The residue to notice first on this target is a tyrosine. It sits in a β-strand and offers a broad aromatic ring with a polar hydroxyl, so a binder can use it for both greasy contact and hydrogen bonding. The target is an Lsr2 family protein; Lsr2 proteins bind and organize DNA in mycobacteria and their relatives.

Target sequence: MATKTIITFHDDLDGTEAHQTVSFSVEGTSYEIDLSDAHAEQLRSALGPYAAAARGVKGTRKTRSPQPENEKVRAWAKENGIHVASRGAVSRKVVELYRSRS

Starting minibinder: PPSKEELTREAFELLRMFARFVREVGLDSDNPELRRFQRRMLIEIIALLIYIAGNPEVDEEEVRRRMEEIRRRLEEMYEKVKRNN

Predicted structure:
């Protein structure tokens, strides 16, 4: 019998349910912020032009490409009641939960 | 419009100022008050970037007032850290 644990993350701006962690670097320091899908898209849109033009900020949002592990993490998250985006990268917090599941 | 582009640039420059502040005072500071302050300022700057990006009409005066308040608080905290150094 599988035990179902429901883990939710909250948008750092307004406390609603967050489905993404956006990672970015500014002046050599990396930051992470938990956001709803709408807020994450808006932030990436705002940062994108400056990442492309700014020499001190790289446009690297996550590792260079999705890993095969993402598919396993997404499947595991669904079995455990953790909401994840239907496509694209899985949030780092969810990946770390998956990795520590043992 | 040109005002949104300028506001976005200013908010991003404020984020860069914040990042320089964090690097100088140490992101890994053992001071919990400093860590909470850094996180709060980050969240406020990100909220401004999101607000500007997500709204077709932006209250320029309010956005600039909020950016100036953030700048003032960063400078104030920077001075406090330097004196305690």
């Amino acid at each position: 019998m599988a035990t179902k644990t429901i883990i939710t993350f909250h948008d750092d701006l307004d406390g609603t349910e967050a489905h993404q962690t956006v990672s970015f670097s500014v002046e050599g320091t990396s930051y992470e912020i938990d956001l709803s899908d709408a807020h994450a898209e808006q932030l990436r849109s705002a940062l994108g032009p400056y990442a492309a033009a700014a020499r001190g900020v790289k446009g690297t949002r996550k590792t260079r490409s999705p890993q095969p592990e993402n598919e396993k993490v997404r499947a595991w998250a669904k079995e455990n009641g953790i909401h994840v985006a239907s496509r694209g990268a899985v949030s780092r917090k969810v990946v770390e939960l998956y990795r520590s599941r043992s | 419009p040109p005002s949104k582009e300028e506001l976005t640039r200013e908010a991003f420059e404020l984020l860069r100022m914040f990042a320089r502040f964090v690097r100088e005072v140490g992101l890994d500071s053992d001071n919990p008050e400093l860590r909470r302050f850094q996180r709060r300022m980050l969240i406020e700057i990100i909220a401004l970037l999101i607000y500007i990006a997500g709204n077709p009409e932006v209250d320029e005066e309010e956005v600039r007032r909020r950016m100036e308040e953030i700048r003032r608080r960063l400078e104030e905290m920077y001075e406090k850290v330097k004196r305690n150094n």

That tyrosine is Y31. Around it on the target lie F24, V26, T29 and I33, also in strands, with the acidic E27 and D12 in loops and L43, L47 and Y50 further along the site. The starting binder met this surface with its first two helices. F18 and A19 of helix 1 and L42 of helix 2 lay against Y31, while L15 covered V26. R16 and R20 formed salt bridges with E27, and R39 formed one with D12. The third helix made no steady contact.

All structures and outcomes here are computational: the effects were computed from interface scores, not measured by experiment. Each variant below is compared with the baseline, meaning the best design up to that point.

### L to V at position 15, L to S at position 49

This pair was strongly disfavored by the calculation, so the starting design stayed the baseline. L15, in helix 1, had rested against the target's V26, and L49, in helix 2, against its L43. With both replacements in place, the model no longer settled on a trustworthy binding arrangement. Both new side chains are smaller, and serine is also polar, so lost nonpolar contact is a likely cause. The pair can't say which replacement mattered more.

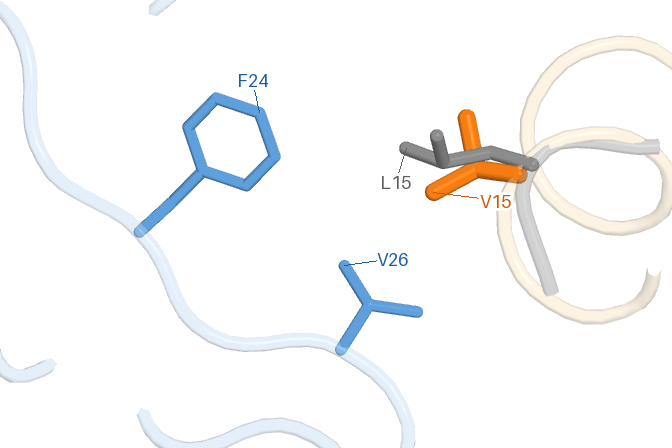
L to V at position 15, with the variant laid onto the earlier design's pose: old side chain gray, new one orange, and target residues F24 and V26 blue. Throughout, dashed lines are the polar contacts of just the one model drawn; some don't hold up in repeat predictions, and the text doesn't count them.

### P to S at position 1

Computed binding went up, and this variant became the new baseline. Position 1 is in the loop at the start of the binder, and neither the old proline nor the new serine held any steady contact with the target. The contacts therefore don't explain the gain.

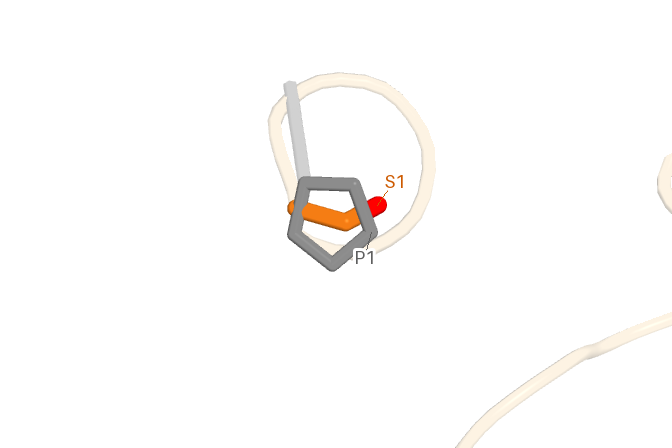
P to S at position 1, where no target residue is close enough to be drawn.

### R to W at position 16, L to Y at position 42

The modelled interface deteriorated badly, and the baseline was kept. R16, in helix 1, had touched V26 and paired its positive charge with the negative charge of the target's E27. L42, in helix 2, had lain against Y31. The variant gave no reliable pose. Tryptophan is large and uncharged, so it can't replace the salt bridge, which probably contributed. The tyrosine at position 42 may have done harm too.

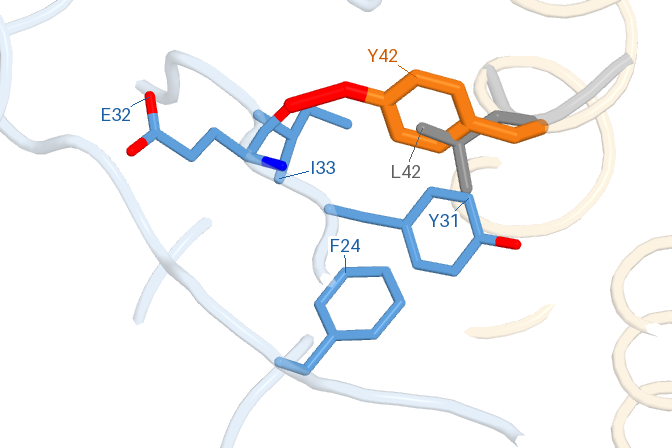
L to Y at position 42, with target residues F24, Y31, E32 and I33.

### R to T at position 23, G to N at position 54

This variant was predicted to diminish binding, so the baseline did not change. R23, late in helix 1, had only light contact with E27, G28 and T29, and threonine kept just a light touch on E27 and T29. At position 54, in helix 2, asparagine gained firmer contact with Q42. Elsewhere, A47 lost its contact with L13, L49 with L43, and I50 with L35. Removing a positive charge near E27 may have hurt, but the two replacements weren't separated.

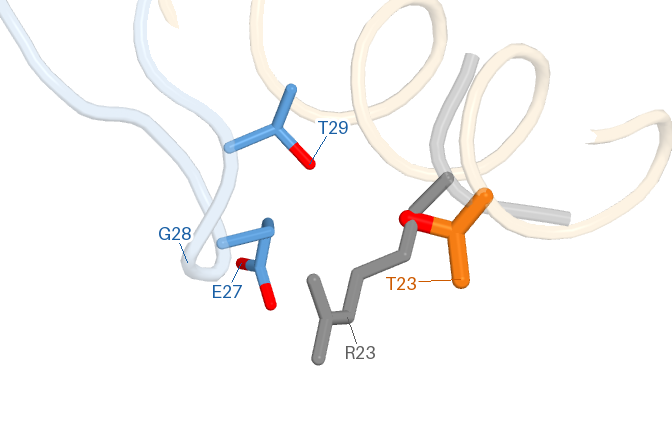
R to T at position 23, with target residues E27, G28 and T29.

### A to L at position 19

Computed binding went down sharply, and the baseline stood. This replacement was made alone, so the result belongs to it. A19 is in helix 1, where its small side chain had sat against the target's V26 and E27. With leucine there, no dependable pose remained. The likeliest reading is that there was too little room for the added bulk.

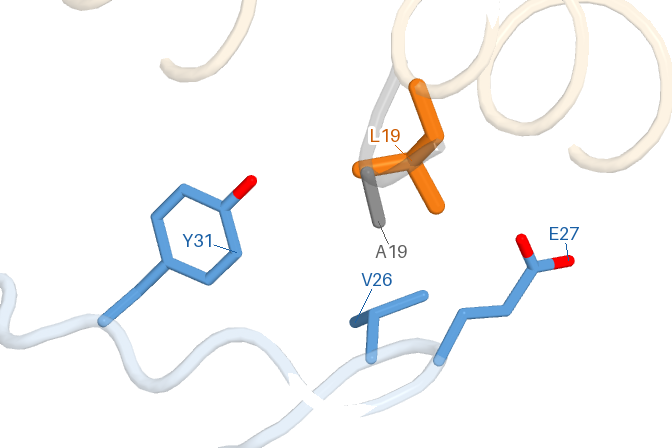
A to L at position 19, with target residues V26, E27 and Y31.

### R to E at position 23, A to M at position 53

The calculation disfavored this pair by a wide margin, and the baseline was retained. R23 had been lightly in touch with E27, G28 and T29, while A53, in helix 2, had rested on the target's Q42. The variant's pose could not be trusted. Glutamate puts a negative charge near the negative E27, so repulsion is a reasonable suspicion. The larger methionine changed at the same time, however, and its share is unknown.

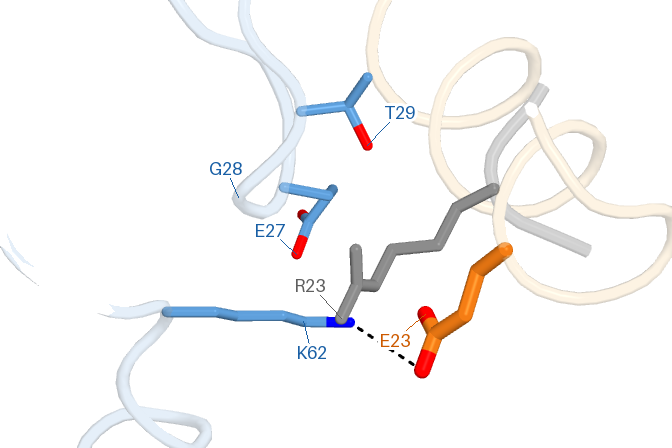
R to E at position 23, with target residues E27, G28, T29 and K62.

### L to Y at position 15, L to W at position 49

Binding was predicted to diminish heavily, leaving the baseline in place. L15 had covered V26, and L49 had lain against L43 and A46 on the target's helical side. Here both leucines gave way to larger aromatics, and the model lost its confident placement. Excess size is the simplest explanation. As with the smaller pair tried at these positions, the two effects can't be told apart.

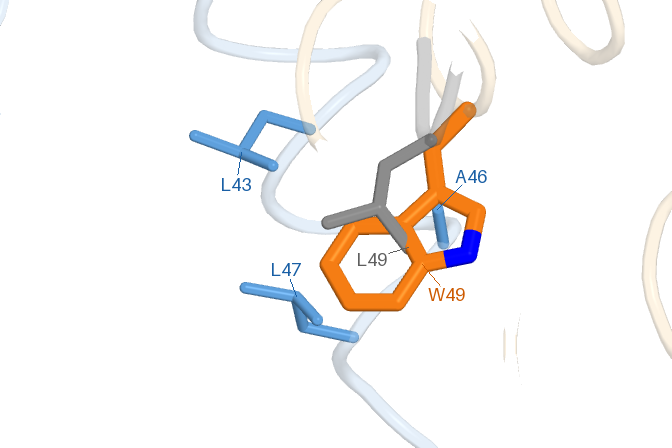
L to W at position 49, with target residues L43, A46 and L47.

### T to G at position 8, G to S at position 54

The modelled interface improved, and this variant became the baseline. T8, near the start of helix 1, had only brushed A46 and Y50. Glycine formed a hydrogen bond to Y50 through its own backbone, and neighboring R9 did the same. S54 gained firmer contact with Q42, F12 reached the target's A53, and the binder's A53 reached A46.

There were losses too: A47 and I50 let go of L13, and L49 let go of L43. The new hydrogen bonds to Y50 may account for the gain, though the two replacements were not tested apart.

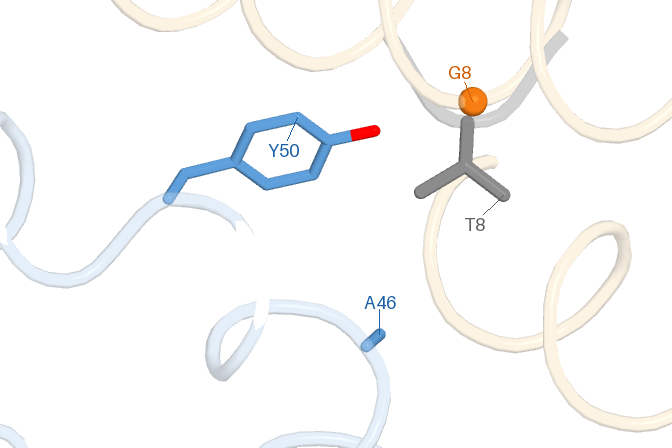
T to G at position 8, with target residues A46 and Y50.

### F to L at position 18, Q to A at position 38

This pair was favored by the calculation and was carried forward as the baseline. Position 18 is in helix 1, and leucine still lay against Y31 as phenylalanine had. Position 38, in helix 2, had no steady target contact before or after.

The neighbors shifted: L15 now touched F24 and made a backbone hydrogen bond to Y31, while A19 reached T29. In exchange, R16 lost V26, and A19 lost its contacts with E27 and Y31. The smaller leucine may have let the helix settle differently, but the separate effects are unresolved.

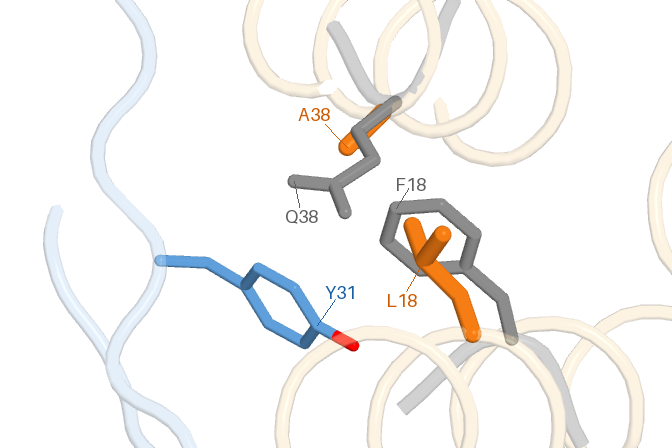
F to L at position 18 and Q to A at position 38, with target residue Y31.

### L to A at position 42, E to Y at position 62

Computed binding was essentially unchanged, and the baseline stayed. At position 42, in helix 2, alanine still rested against Y31 despite being much smaller than leucine. Position 62, in helix 3, had no steady contact with either residue. The kept contact with Y31 fits the level result, although small opposing effects could be hidden in the pair.

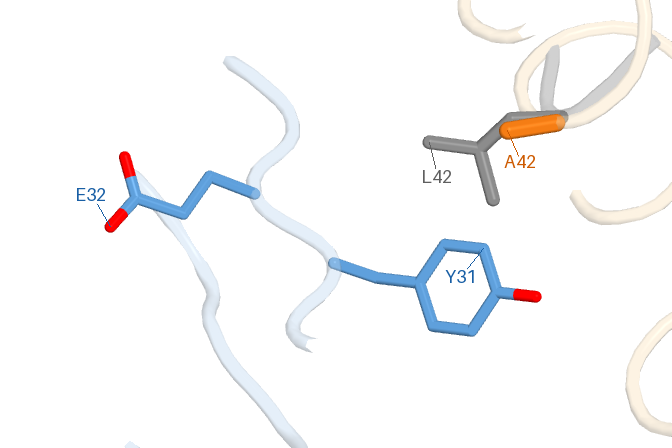
L to A at position 42, with target residues Y31 and E32.

### L to I at position 42

Binding was predicted to diminish, so the baseline was not replaced. This was a single replacement, and isoleucine is as nonpolar as leucine and much the same size. It also kept the contact with Y31. The listed contacts give no reason for the drop.

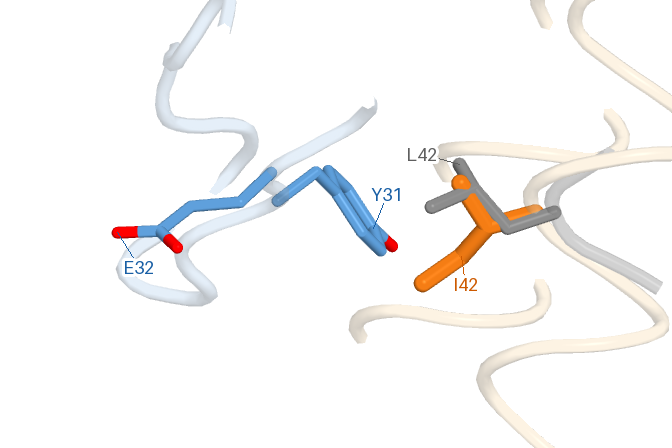
L to I at position 42, with target residues Y31 and E32.

### L to A at position 42, A to R at position 47

The modelled interface deteriorated, and the baseline was kept. A42 again lay against Y31. At position 47, also in helix 2, alanine had only grazed L13, whereas arginine packed against it and hydrogen-bonded to its backbone through the side chain.

More contact did not mean a better prediction here. Since L to A at position 42 had been close to neutral in its earlier pairing, suspicion falls on the long, charged arginine, but no variant tested it alone.

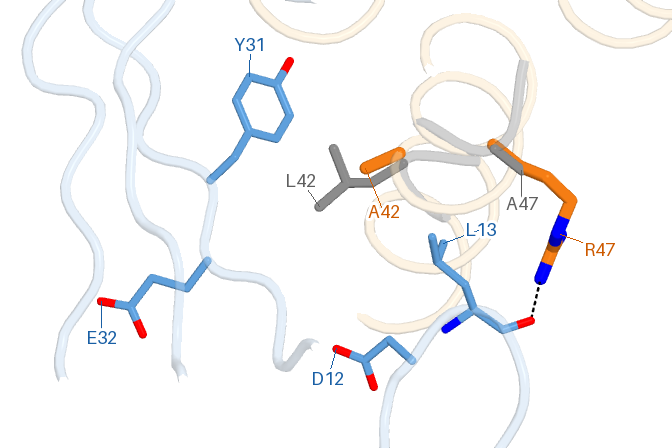
L to A at position 42 and A to R at position 47, with target residues D12, L13, Y31 and E32.

### R to F at position 16, L to A at position 49

This variant was heavily disfavored by the calculation, and the baseline held. R16 had been in contact with E27 and joined to it by a salt bridge, while L49 had only lightly touched A46 and L47. The replacements left no credible pose. Phenylalanine, like the tryptophan tried earlier, has no charge to offer E27, which is the likely problem at position 16. What the change at position 49 added can't be judged.

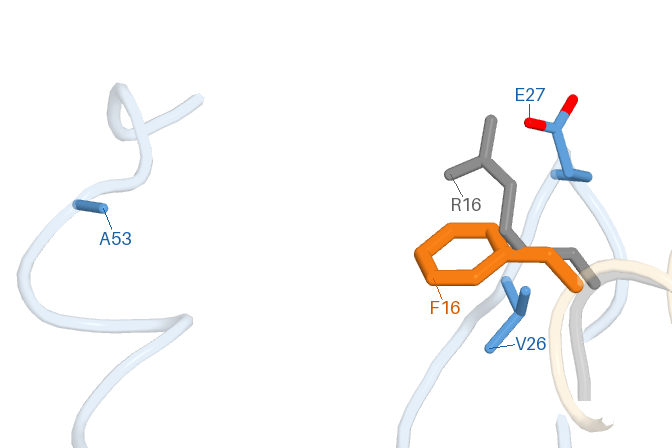
R to F at position 16, with target residues V26, E27 and A53.

### N to D at position 31, L to A at position 42

Computed binding barely moved, and the baseline remained. Position 31 is in a loop of the binder and had no steady target contact with either residue. A42 once more stayed against the target's Y31, and A19 regained contact with that tyrosine. The preserved contact again fits a near-neutral result.

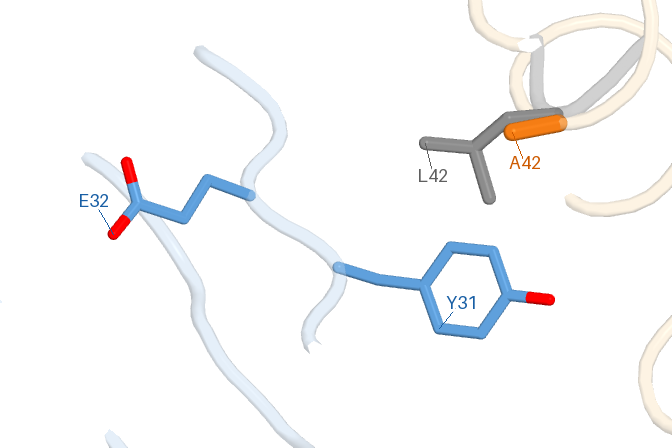
L to A at position 42, with target residues Y31 and E32.

### L to I at position 18, A to I at position 19

Predicted binding fell steeply, and the baseline was unchanged. L18 had lain against Y31. A19 had touched V26 and T29 and made backbone hydrogen bonds to T29 and Y31. None of this survived in a confident model. The added bulk at position 19 is the more likely culprit, given what leucine alone did there, but the swap at position 18 isn't cleared.

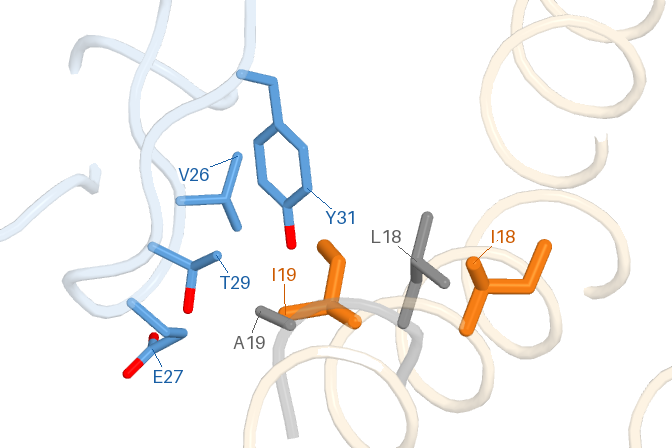
A to I at position 19 and L to I at position 18, with target residues V26, E27, T29 and Y31.

### E to A at position 61, I to T at position 70

This pair made next to no difference to computed binding, so the baseline stayed. Both positions are in helix 3, and neither had steady contact with the target before or after. L15 did pick up contact with V26, without a clear effect on the result. Positions away from the interface would be expected to matter little.

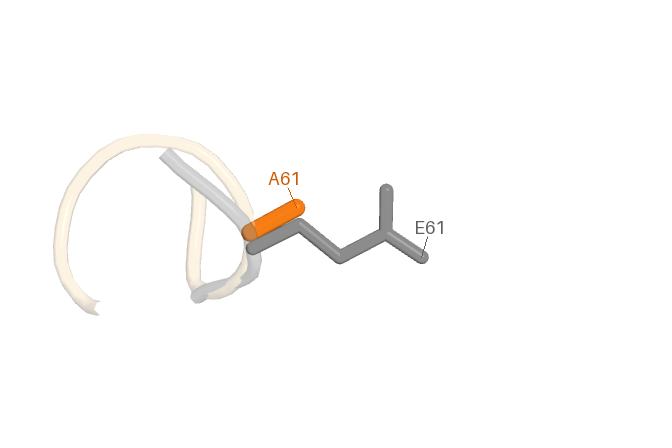
E to A at position 61, where no target residue is close enough to be drawn.

### A to F at position 19, I to V at position 46

The calculation disfavored this pair strongly, and the baseline was kept. A19 had held its contacts with V26 and T29 and its backbone hydrogen bonds to T29 and Y31. I46, in helix 2, had nestled among F24, I33 and L43. No reliable pose was left. Phenylalanine is far larger than alanine, so crowding at position 19 is again a fair inference. Valine's part is unknown.

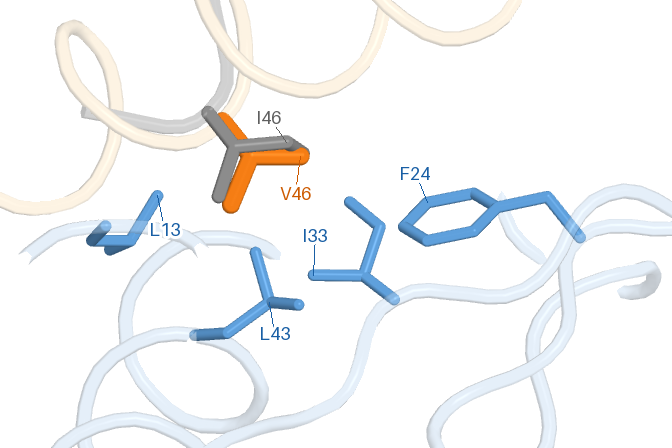
I to V at position 46, with target residues L13, F24, I33 and L43.

### L to A at position 15

Computed binding went down by a large margin, and the baseline was not replaced. This time position 15 was changed alone. Leucine had rested against F24, with its backbone hydrogen-bonded to Y31. With alanine, the model could no longer place the binder confidently. Alanine offers much less nonpolar surface, which probably explains the loss.

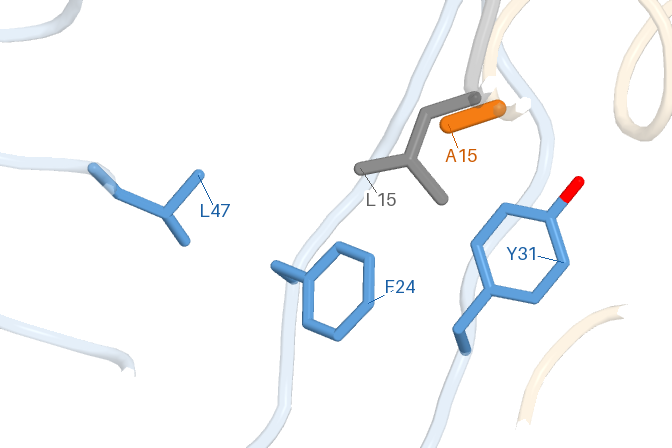
L to A at position 15, with target residues F24, Y31 and L47.

### E to K at position 75

The prediction stayed about level, and the baseline was retained. Position 75 is in helix 3 and had no steady contact with the target. Even a reversal of charge there had little computed effect, as might be expected of a residue outside the interface.

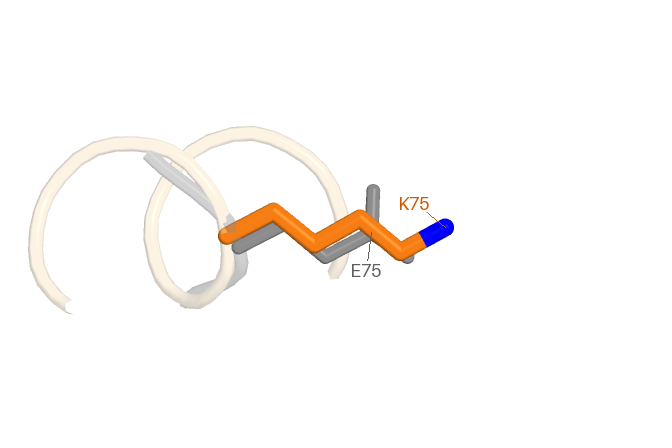
E to K at position 75, where no target residue is close enough to be drawn.

### The final design

The best design overall was the baseline set by the pair F to L at position 18 and Q to A at position 38. It also carries S1, G8 and S54, and was predicted to bind far better than the starting design.

Final sequence: SPSKEELGREAFELLRMLARFVREVGLDSDNPELRRFARRMLIEIIALLIYIASNPEVDEEEVRRRMEEIRRRLEEMYEKVKRNN

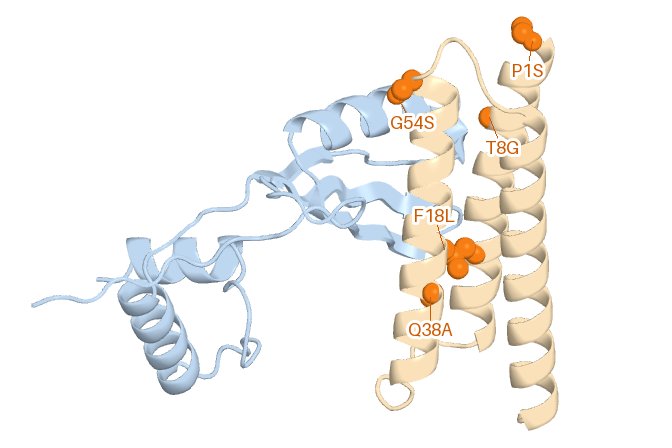
The whole final complex, with the target pale blue, the binder pale orange, and the side chains that differ from the start shown as orange spheres.

### What this target wants from a binder

The predictions favor a helix 1 that stays slim at position 19 and greasy at position 15. Alanine suits position 19: leucine alone was predicted to do far worse there, as were isoleucine and phenylalanine in pairs. Leucine suits position 15, where alanine alone was strongly disfavored, as were valine and tyrosine in company. At position 18, leucine kept the contact with Y31 in the best design.

Near the target's E27, the predictions favor positive charge. R16 and R23 both form salt bridges with it in the final model, and every uncharged or negative replacement tried at either position came out worse, though always alongside a second change. R39 makes a similar pairing with D12 but was never varied. At the other end of helix 1, G8 and R9 offer backbone hydrogen bonds to Y50, and F12 adds nonpolar contact there.

In helix 2, I46 fills the nonpolar area around F24, I33 and L43, though its one replacement came with a bulky change at position 19. Position 42 seems to suit a nonpolar residue against Y31. Alanine was tolerated in two pairs, while isoleucine did worse alone. Arginine at position 47 is best avoided, with the caveat that it was only tested in a pair. Position 49 remains unsettled, since all its replacements came with other risky changes.

Helix 3 looks free to vary at the positions tested. The predicted gain from S1 is a reminder that some improvements have no visible cause in the contacts.